Minibinder design against a bacterial DUF2461 family protein

The target is a bacterial DUF2461 family protein, or possibly one domain of it.

Target sequence: DLKKLRQEIDYNFADFQKIIQHKNFRAVYGDLDLSAELSLSRAPKGYEEDNPAIKYIKLKSFIATHTIADSTLTDKSLVKQITQSFKALHPL

Starting binder sequence: GVLRLTAPLNRPFAGGGPFPAAGDPREPARELAAALDKLRERVDPNGPPMRADVSSLSDEKIRAARDLIEAALNQ

Predicted complex (target, then binder):
């Protein structure tokens, strides 16, 4: 339910922000996927464009993506990197 | 090619069940998905499932990744 999720993010933005700006999350994912095709072009009804959480409130889907290079798929470090991806999501 | 590991955060899994209905039909892709879920269960059993987008990868690369994960699981 996007309406409830937007309300939660708006109301609890400081807590939301602590999770997605945590060093482990940022190192693995950077940010949530903010691609234009996953986002509304304008703020949804009831929200202003200057809302500090607006880039997350505009999301149609909330996903985090870790992209692993082709060359890593045959390297011994692969499992370590995958493990880091799982662990970076732990506080969520 | 790349492997994209995607975690849905408050998405269809909450409403539709634990597994995506559709994915890459290739047998190596299904085997890698299963291996990834086993690894997640070991590392962070309460964490969200991760989807592996292997659409840009050859079967050989998918099998290589699966083999590395299975080797680690057999430790």
């Amino acid at each position: 339910d996007l309406k409830k999720l937007r309300q939660e993010i708006d109301y609890n933005f400081a807590d939301f922000q602590k999770i997605i700006q945590h060093k482990n999350f940022r190192a693995v994912y950077g940010d949530l996927d903010l691609s234009a095709e996953l986002s509304l072009s304008r703020a949804p009804k009831g929200y202003e464009e200057d809302n500090p959480a607006i880039k997350y409130i505009k999301l149609k889907s909330f996903i985090a993506t870790h992209t692993i290079a082709d060359s890593t798929l045959t390297d011994k470090s692969l499992v370590k990197q995958i493990t880091q991806s799982f662990k970076a999501l732990h506080p969520l | 090619g790349v492997l994209r590991l995607t975690a849905p955060l408050n998405r269809p899994f909450a409403g539709g069940g634990p597994f995506p209905a559709a994915g890459d039909p290739r047998e190596p892709a299904r085997e890698l998905a299963a291996a990834l879920d086993k690894l997640r269960e070991r590392v962070d059993p309460n964490g969200p499932p991760m989807r592996a987008d292997v659409s840009s990868l050859s079967d050989e690369k998918i099998r290589a990744a699966r083999d590395l994960i299975e080797a680690a699981l057999n430790q």

All structures and binding effects described here are predicted by computation, and none has been measured in a laboratory.

Trial 1 changes the binder's Thr6 to Tyr and Leu39 to Gln. The variant is inferior by the score to the parent, meaning the best design so far. On the binder's first strand, Tyr6 still touches the target's Ile63 and Thr65 but lacks threonine's hydrogen bond to Thr65. In the first helix, Leu39 lies against the target's Val79, Ile82 and Phe86, whereas Gln39 finds no stable partner. A polar amide probably suits this hydrophobic patch poorly.

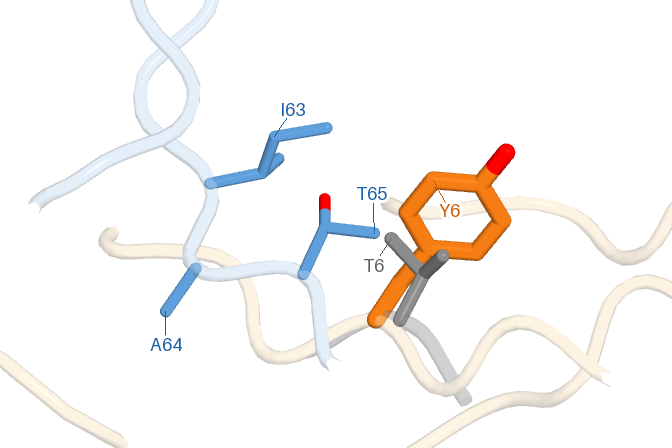
Thr6 to Tyr beside the target's Ile63 and Thr65, with the old side chain gray, the new one orange and target residues blue. Dashes in these pictures mark polar contacts in a single prediction; some don't hold up in repeat predictions, and the text doesn't count them.

Trial 2 replaces Thr6 with Arg and Leu57 with Lys, for a predicted loss. Arg6 reaches the target's Ile63 and Thr65 without making the hydrogen bond. Leu57, in a binder loop, rests on the target's Leu73, and the charged lysine gives up that hydrophobic contact. Either replacement could be responsible.

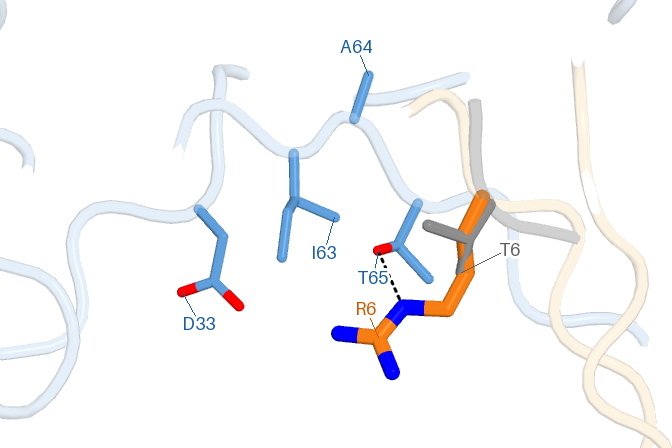
Thr6 to Arg, with the target's Asp33, Ile63 and Thr65.

Trial 3, Arg4 to Lys with Met50 to Pro, comes out behind in the prediction. Lys4 keeps the contact with the target's Thr65, and Pro50 the one with its Phe86, although the binder's Leu39 loses Val79. The contacts explain little. Proline lacks a backbone NH and may disturb the binder's second strand, where it sits.

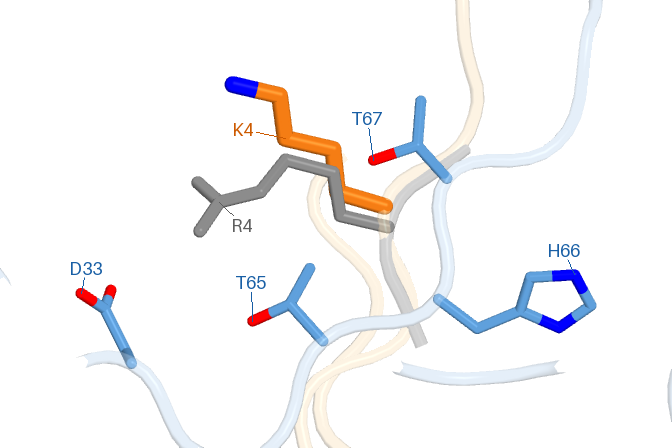
Arg4 to Lys, with the target's Asp33, Thr65 and Thr67.

Trial 4 changes Leu68 to Ile and Ile69 to Glu in the binder's second helix. The predicted loss is large. Ile68 retains the target's Thr74 and Leu78 and adds Asp75. Glu69 takes over the contact with the target's Ile82, putting a carboxylate against a hydrocarbon side chain, and the binder's Leu39 loses both Val79 and Ile82. The misplaced charge is a plausible cause, though it is not tested alone.

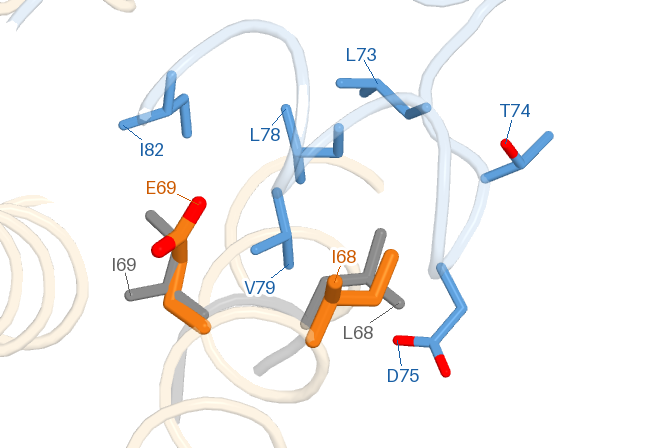
Leu68 to Ile and Ile69 to Glu, with the target's Thr74, Leu78 and Ile82.

In trial 5, Arg11 becomes Glu and Leu57 becomes Pro, and the result is inferior by the score. Neither residue at loop position 11 holds a lasting contact with the target. Pro57, like lysine before it, drops the contact with the target's Leu73. Although the binder's Ala65 gains a backbone hydrogen bond to Leu73, both trials suggest that leucine's hydrophobic cover is useful.

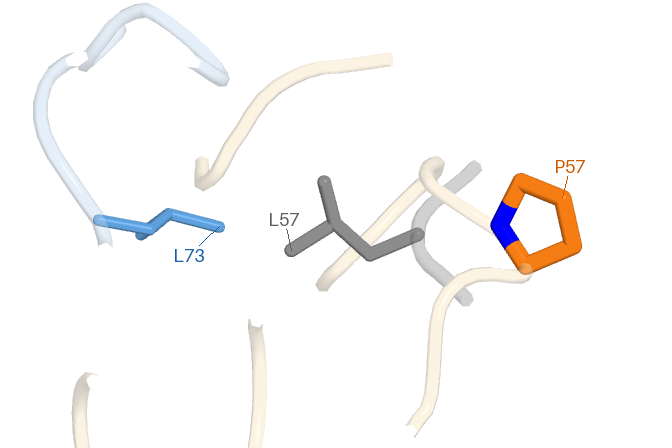
Leu57 to Pro, beside the target's Leu73.

Trial 6 pairs Leu5 to Phe with Ile69 to Val and comes out behind in the prediction. Phe5 preserves leucine's backbone hydrogen bond to the target's His66 and its contacts with Ile68 and Ile82. The shorter Val69 only grazes the target's Ile82, which the binder's Leu39 also loses. A larger side chain and a smaller one apparently do not compensate for each other here.

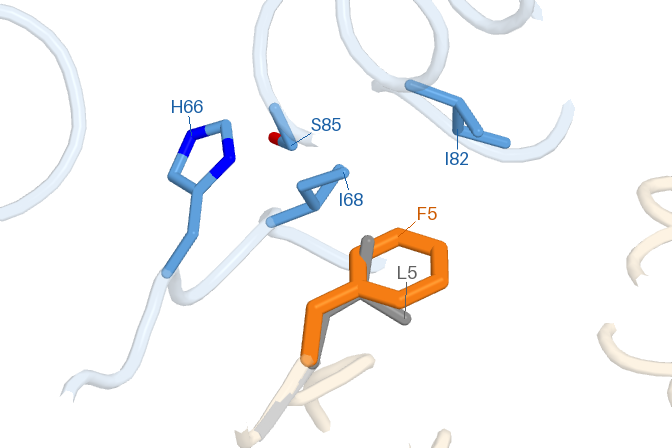
Leu5 to Phe, with the target's His66, Ile68 and Ile82.

Trial 7 changes Ala7 to Phe, Pro48 to Lys and Met50 to Phe, giving a predicted gain. Ala7, on the first strand, touches the target's Leu89 and makes a backbone hydrogen bond to Ala64. Phe7 keeps both and extends to the target's Tyr29 and Phe86, apparently filling aromatic space that a methyl group cannot reach. Lys48, in a loop, stays against the target's Leu89 and adds a hydrogen bond to the Leu92 backbone, while Phe50 inherits the contact with Phe86. The binder's Thr6 loses its bond to Thr65, so that bond seems dispensable. The credit cannot be divided, and all three replacements enter the new parent.

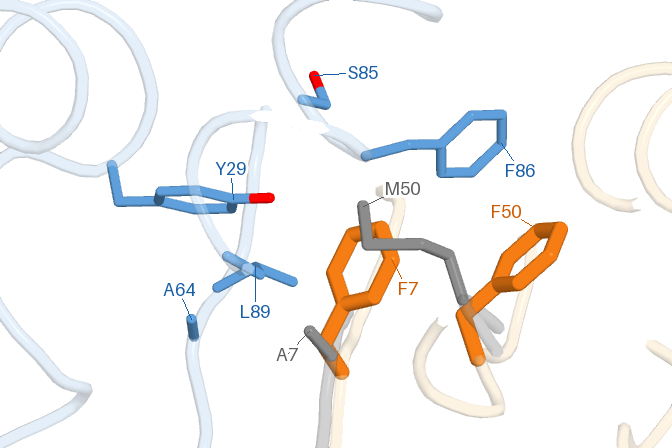
Ala7 to Phe and Met50 to Phe, with the target's Tyr29, Phe86 and Leu89.

Trial 8, Gly1 to Tyr and Leu3 to His, is far inferior to this parent by the score. Gly1 makes a backbone hydrogen bond with the target's Asp70, which Tyr1 scarcely reaches. His3 keeps the backbone bond to the target's Ile68 and the contact with Leu73, but loses leucine's side-chain contact with Ile68. This end of the binder's strand therefore seems less well anchored.

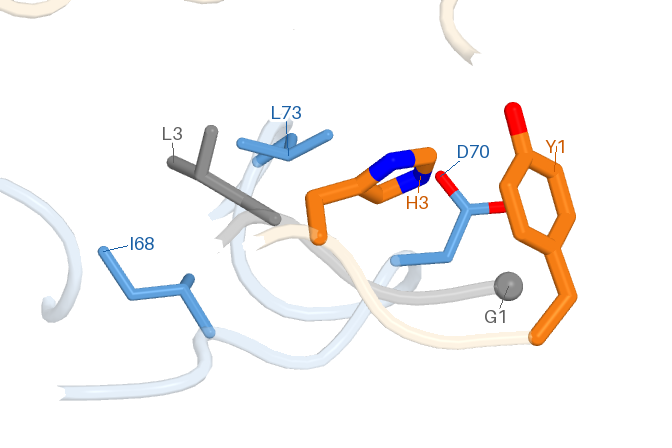
Leu3 to His and Gly1 to Tyr, with the target's Ile68, Asp70 and Leu73.

Trial 9 replaces Leu5 with Val and Ala64 with Gly. The outcome is a predicted loss. Val5 still pairs with the backbone of the target's His66, but seems too short to reach Ile68 and Ile82. Binder position 64 has little target contact either way, though glycine could destabilize the second helix.

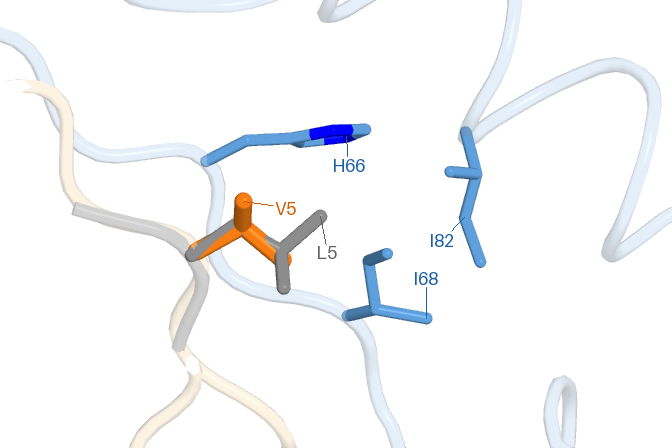
Leu5 to Val, with the target's His66, Ile68 and Ile82.

With Leu3 to Trp, Arg4 to Asp and Leu5 to Asn, trial 10 comes out far behind in the prediction. Trp3 adds the target's Leu78 and Ile82 to leucine's contacts, and Asp4 trades contact with Thr65 for a hydrogen bond to Thr67. Asn5 keeps its backbone bond but leaves the target's Ile68 and Ile82, and the binder's Gly1 loses its bond to Asp70. Polar asparagine in a hydrophobic site is one likely cost, and the tryptophan's extra reach does not rescue the combination.

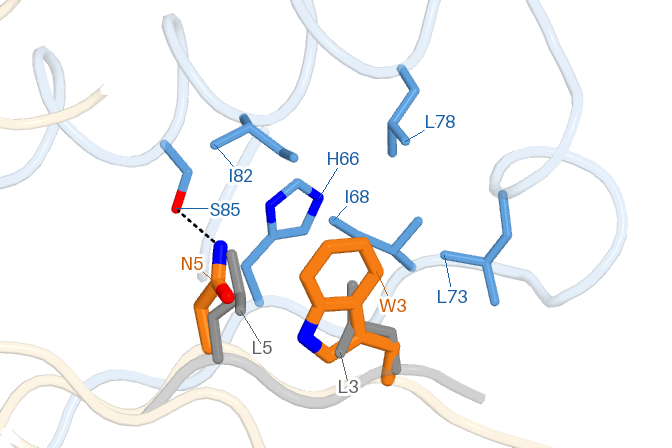
Leu3 to Trp and Leu5 to Asn, with the target's Ile68, Leu73, Leu78 and Ile82.

Trial 11 changes Ala21 to Val and Lys61 to Glu, and is inferior by the score. Loop position 21 has no consistent target contact before or after. Lys61, in the second helix, lies against the target's Asp70 and donates a hydrogen bond to its backbone. Glutamate loses that bond and brings a negative charge close to the aspartate, so repulsion is a likely explanation.

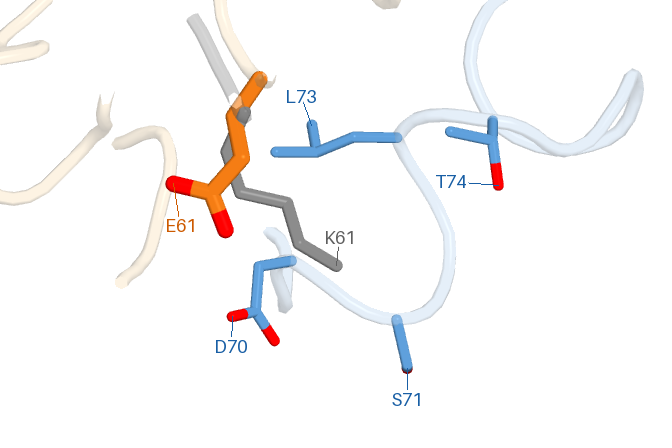
Lys61 to Glu, with the target's Asp70, Leu73 and Thr74.

Trial 12 combines Leu3 to Gln with Leu68 to Met, for a large predicted loss. Met68 touches the target's Thr74 and Leu78 just as leucine does. Gln3, like histidine earlier, keeps the backbone pairing but loses side-chain contact with the target's Ile68. The repeated pattern suggests that polar residues fit poorly at binder position 3.

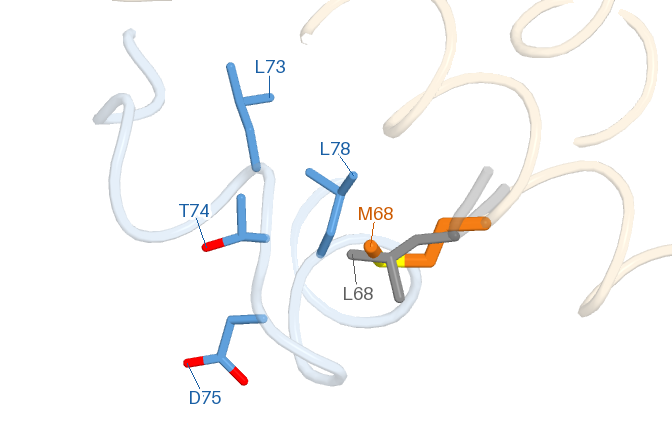
Leu68 to Met, with the target's Thr74 and Leu78.

In trial 13, Phe50 becomes Ser, Lys61 becomes Tyr and Leu68 becomes Phe. This variant comes out far behind in the prediction. It cannot be placed reliably on the target, so its contacts are unknown. In the parent, these positions meet the target's Phe86, Asp70, and Thr74 with Leu78, respectively. Removing a ring from the first site and a positive charge from the second, while adding bulk at the third, may disrupt several supports together.

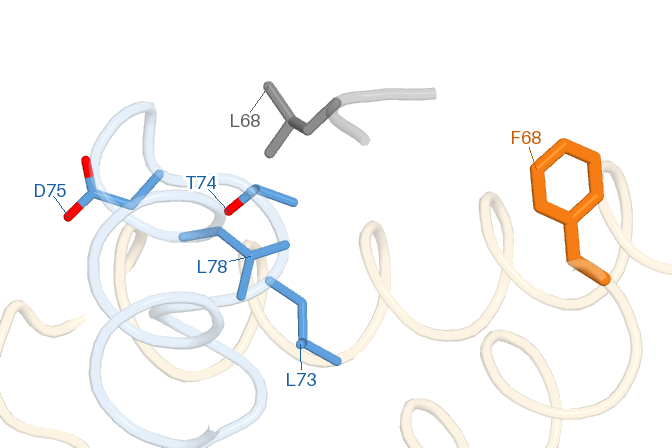
Leu68 to Phe, with the variant laid onto the parent's pose beside the target's Thr74 and Leu78.

Trial 14 changes Leu5 to Tyr, Thr6 to Ser and Leu39 to Met, and is far inferior by the score. Tyr5 gains a hydrogen bond to the target's Ser85, and Ser6 gains one to Thr65. However, Tyr5 leaves the target's Ile82, and Met39 shifts from Val79 and Ile82 to Thr83 while keeping Phe86. The new polar bonds probably do not repay the hydrophobic contact lost around Ile82.

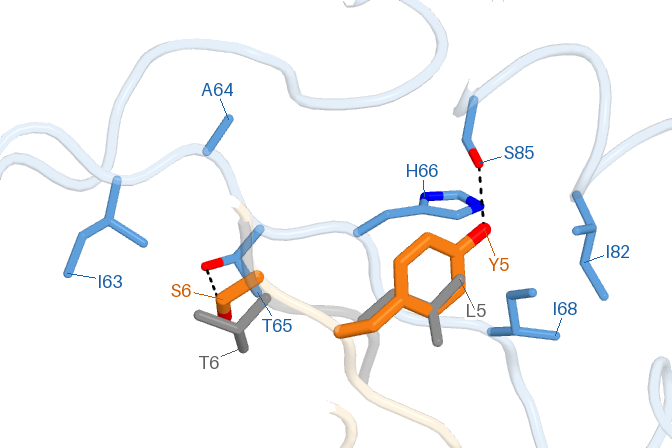
Leu5 to Tyr and Thr6 to Ser, with the target's Thr65, Ile82 and Ser85.

Trial 15 replaces Phe7 with Ile, Leu9 with Gly and Arg40 with Ser. A large predicted loss follows. Ile7 holds the target's Leu89 but not Tyr29 or Phe86. In the loop after the strand, Gly9 loses leucine's contacts with the target's Phe62 and Leu89, along with the backbone bond to Phe62. Ser40, in the first helix, still touches Phe86. The stripped hydrophobic contacts at positions 7 and 9 offer the clearest explanation.

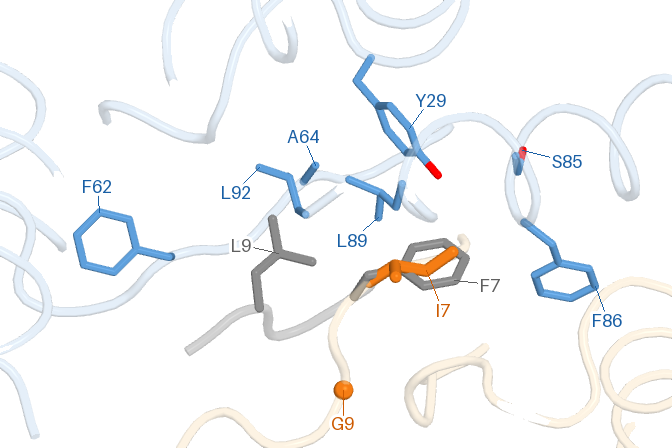
Phe7 to Ile and Leu9 to Gly, with the target's Tyr29, Phe62, Phe86 and Leu89.

Trial 16, Leu9 to Val with Phe50 to Met, comes out behind in the prediction. Val9 stays with the target's Phe62 but exchanges Leu89 for Ile63 and Leu92, and the binder's Asn10 loses its hold on Phe62. Met50 still meets the target's Phe86. Leucine's length or the ring at position 50 may matter, but this trial cannot separate them.

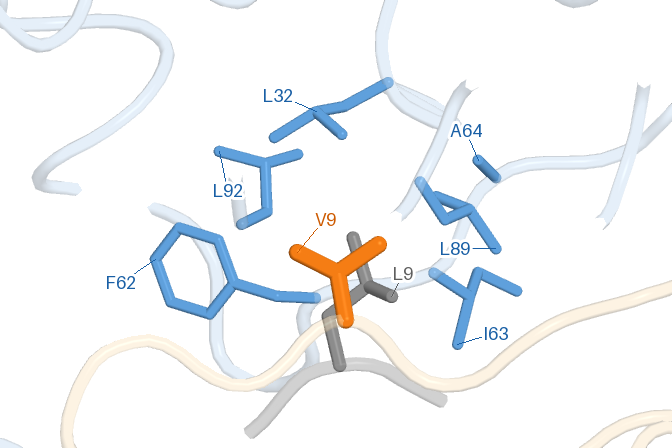
Leu9 to Val, with the target's Phe62, Ile63, Leu89 and Leu92.

Trial 17 changes Pro8 to Phe and Leu68 to Arg, and is superior by the score. Pro8 hardly meets the target, whereas Phe8 rests on its Ile63 and restores a backbone NH to the binder's strand. Arg68 keeps leucine's contacts with the target's Thr74 and Leu78, reaches Asp75, and forms hydrogen bonds to the Thr74 and Asp75 backbone. Its hydrocarbon stem can plausibly stand in for leucine while its tip serves the polar groups at the end of a target helix. Neither replacement is tested alone, and both are kept.

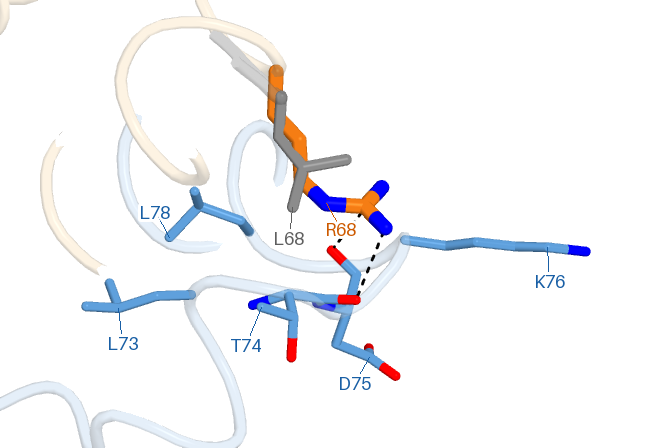
Leu68 to Arg, with the target's Thr74, Asp75 and Leu78.

This last variant is the best design overall, far ahead of the start in the prediction and with a confidently modelled interface. It carries Phe7, Phe8, Lys48, Phe50 and Arg68.

Final binder sequence: GVLRLTFFLNRPFAGGGPFPAAGDPREPARELAAALDKLRERVDPNGKPFRADVSSLSDEKIRAARDRIEAALNQ

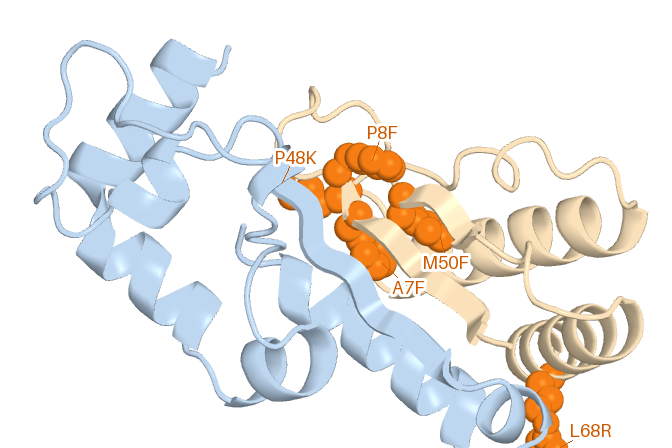
The whole final complex, with the target pale blue, the binder pale orange and side chains that differ from the start as orange spheres.

The predictions favor a binder whose first strand and following loop pair with the target's backbone from Phe62 to Asp70, while hydrophobic side chains cover the target's helix from Leu78 to Leu89. On the binder, they favor leucine at 3, 5 and 9, although the side-chain contacts of Leu5 are not retained in the final model. An aromatic ring at 7 reaches the target's Tyr29, Phe86 and Leu89, with further rings at 8 against Ile63 and at 50 against Phe86. Binder positions 39 and 69 suit aliphatic side chains near the target's Ile82, as does 57 near Leu73. Long, positively charged hydrogen-bond donors fit at the margins, with the binder's Lys48 by the target's Leu92, Lys61 by Asp70 and Arg68 by Thr74 and Asp75.

Since every trial combines replacements, these single-position preferences are inferences. The predictions disfavor polar or charged residues at binder positions 3, 5, 39, 57 and 69, smaller side chains at 5, 7, 9 and 69, a negative charge beside the target's Asp70, and hydrogen bonds gained at the expense of contact with its Ile82.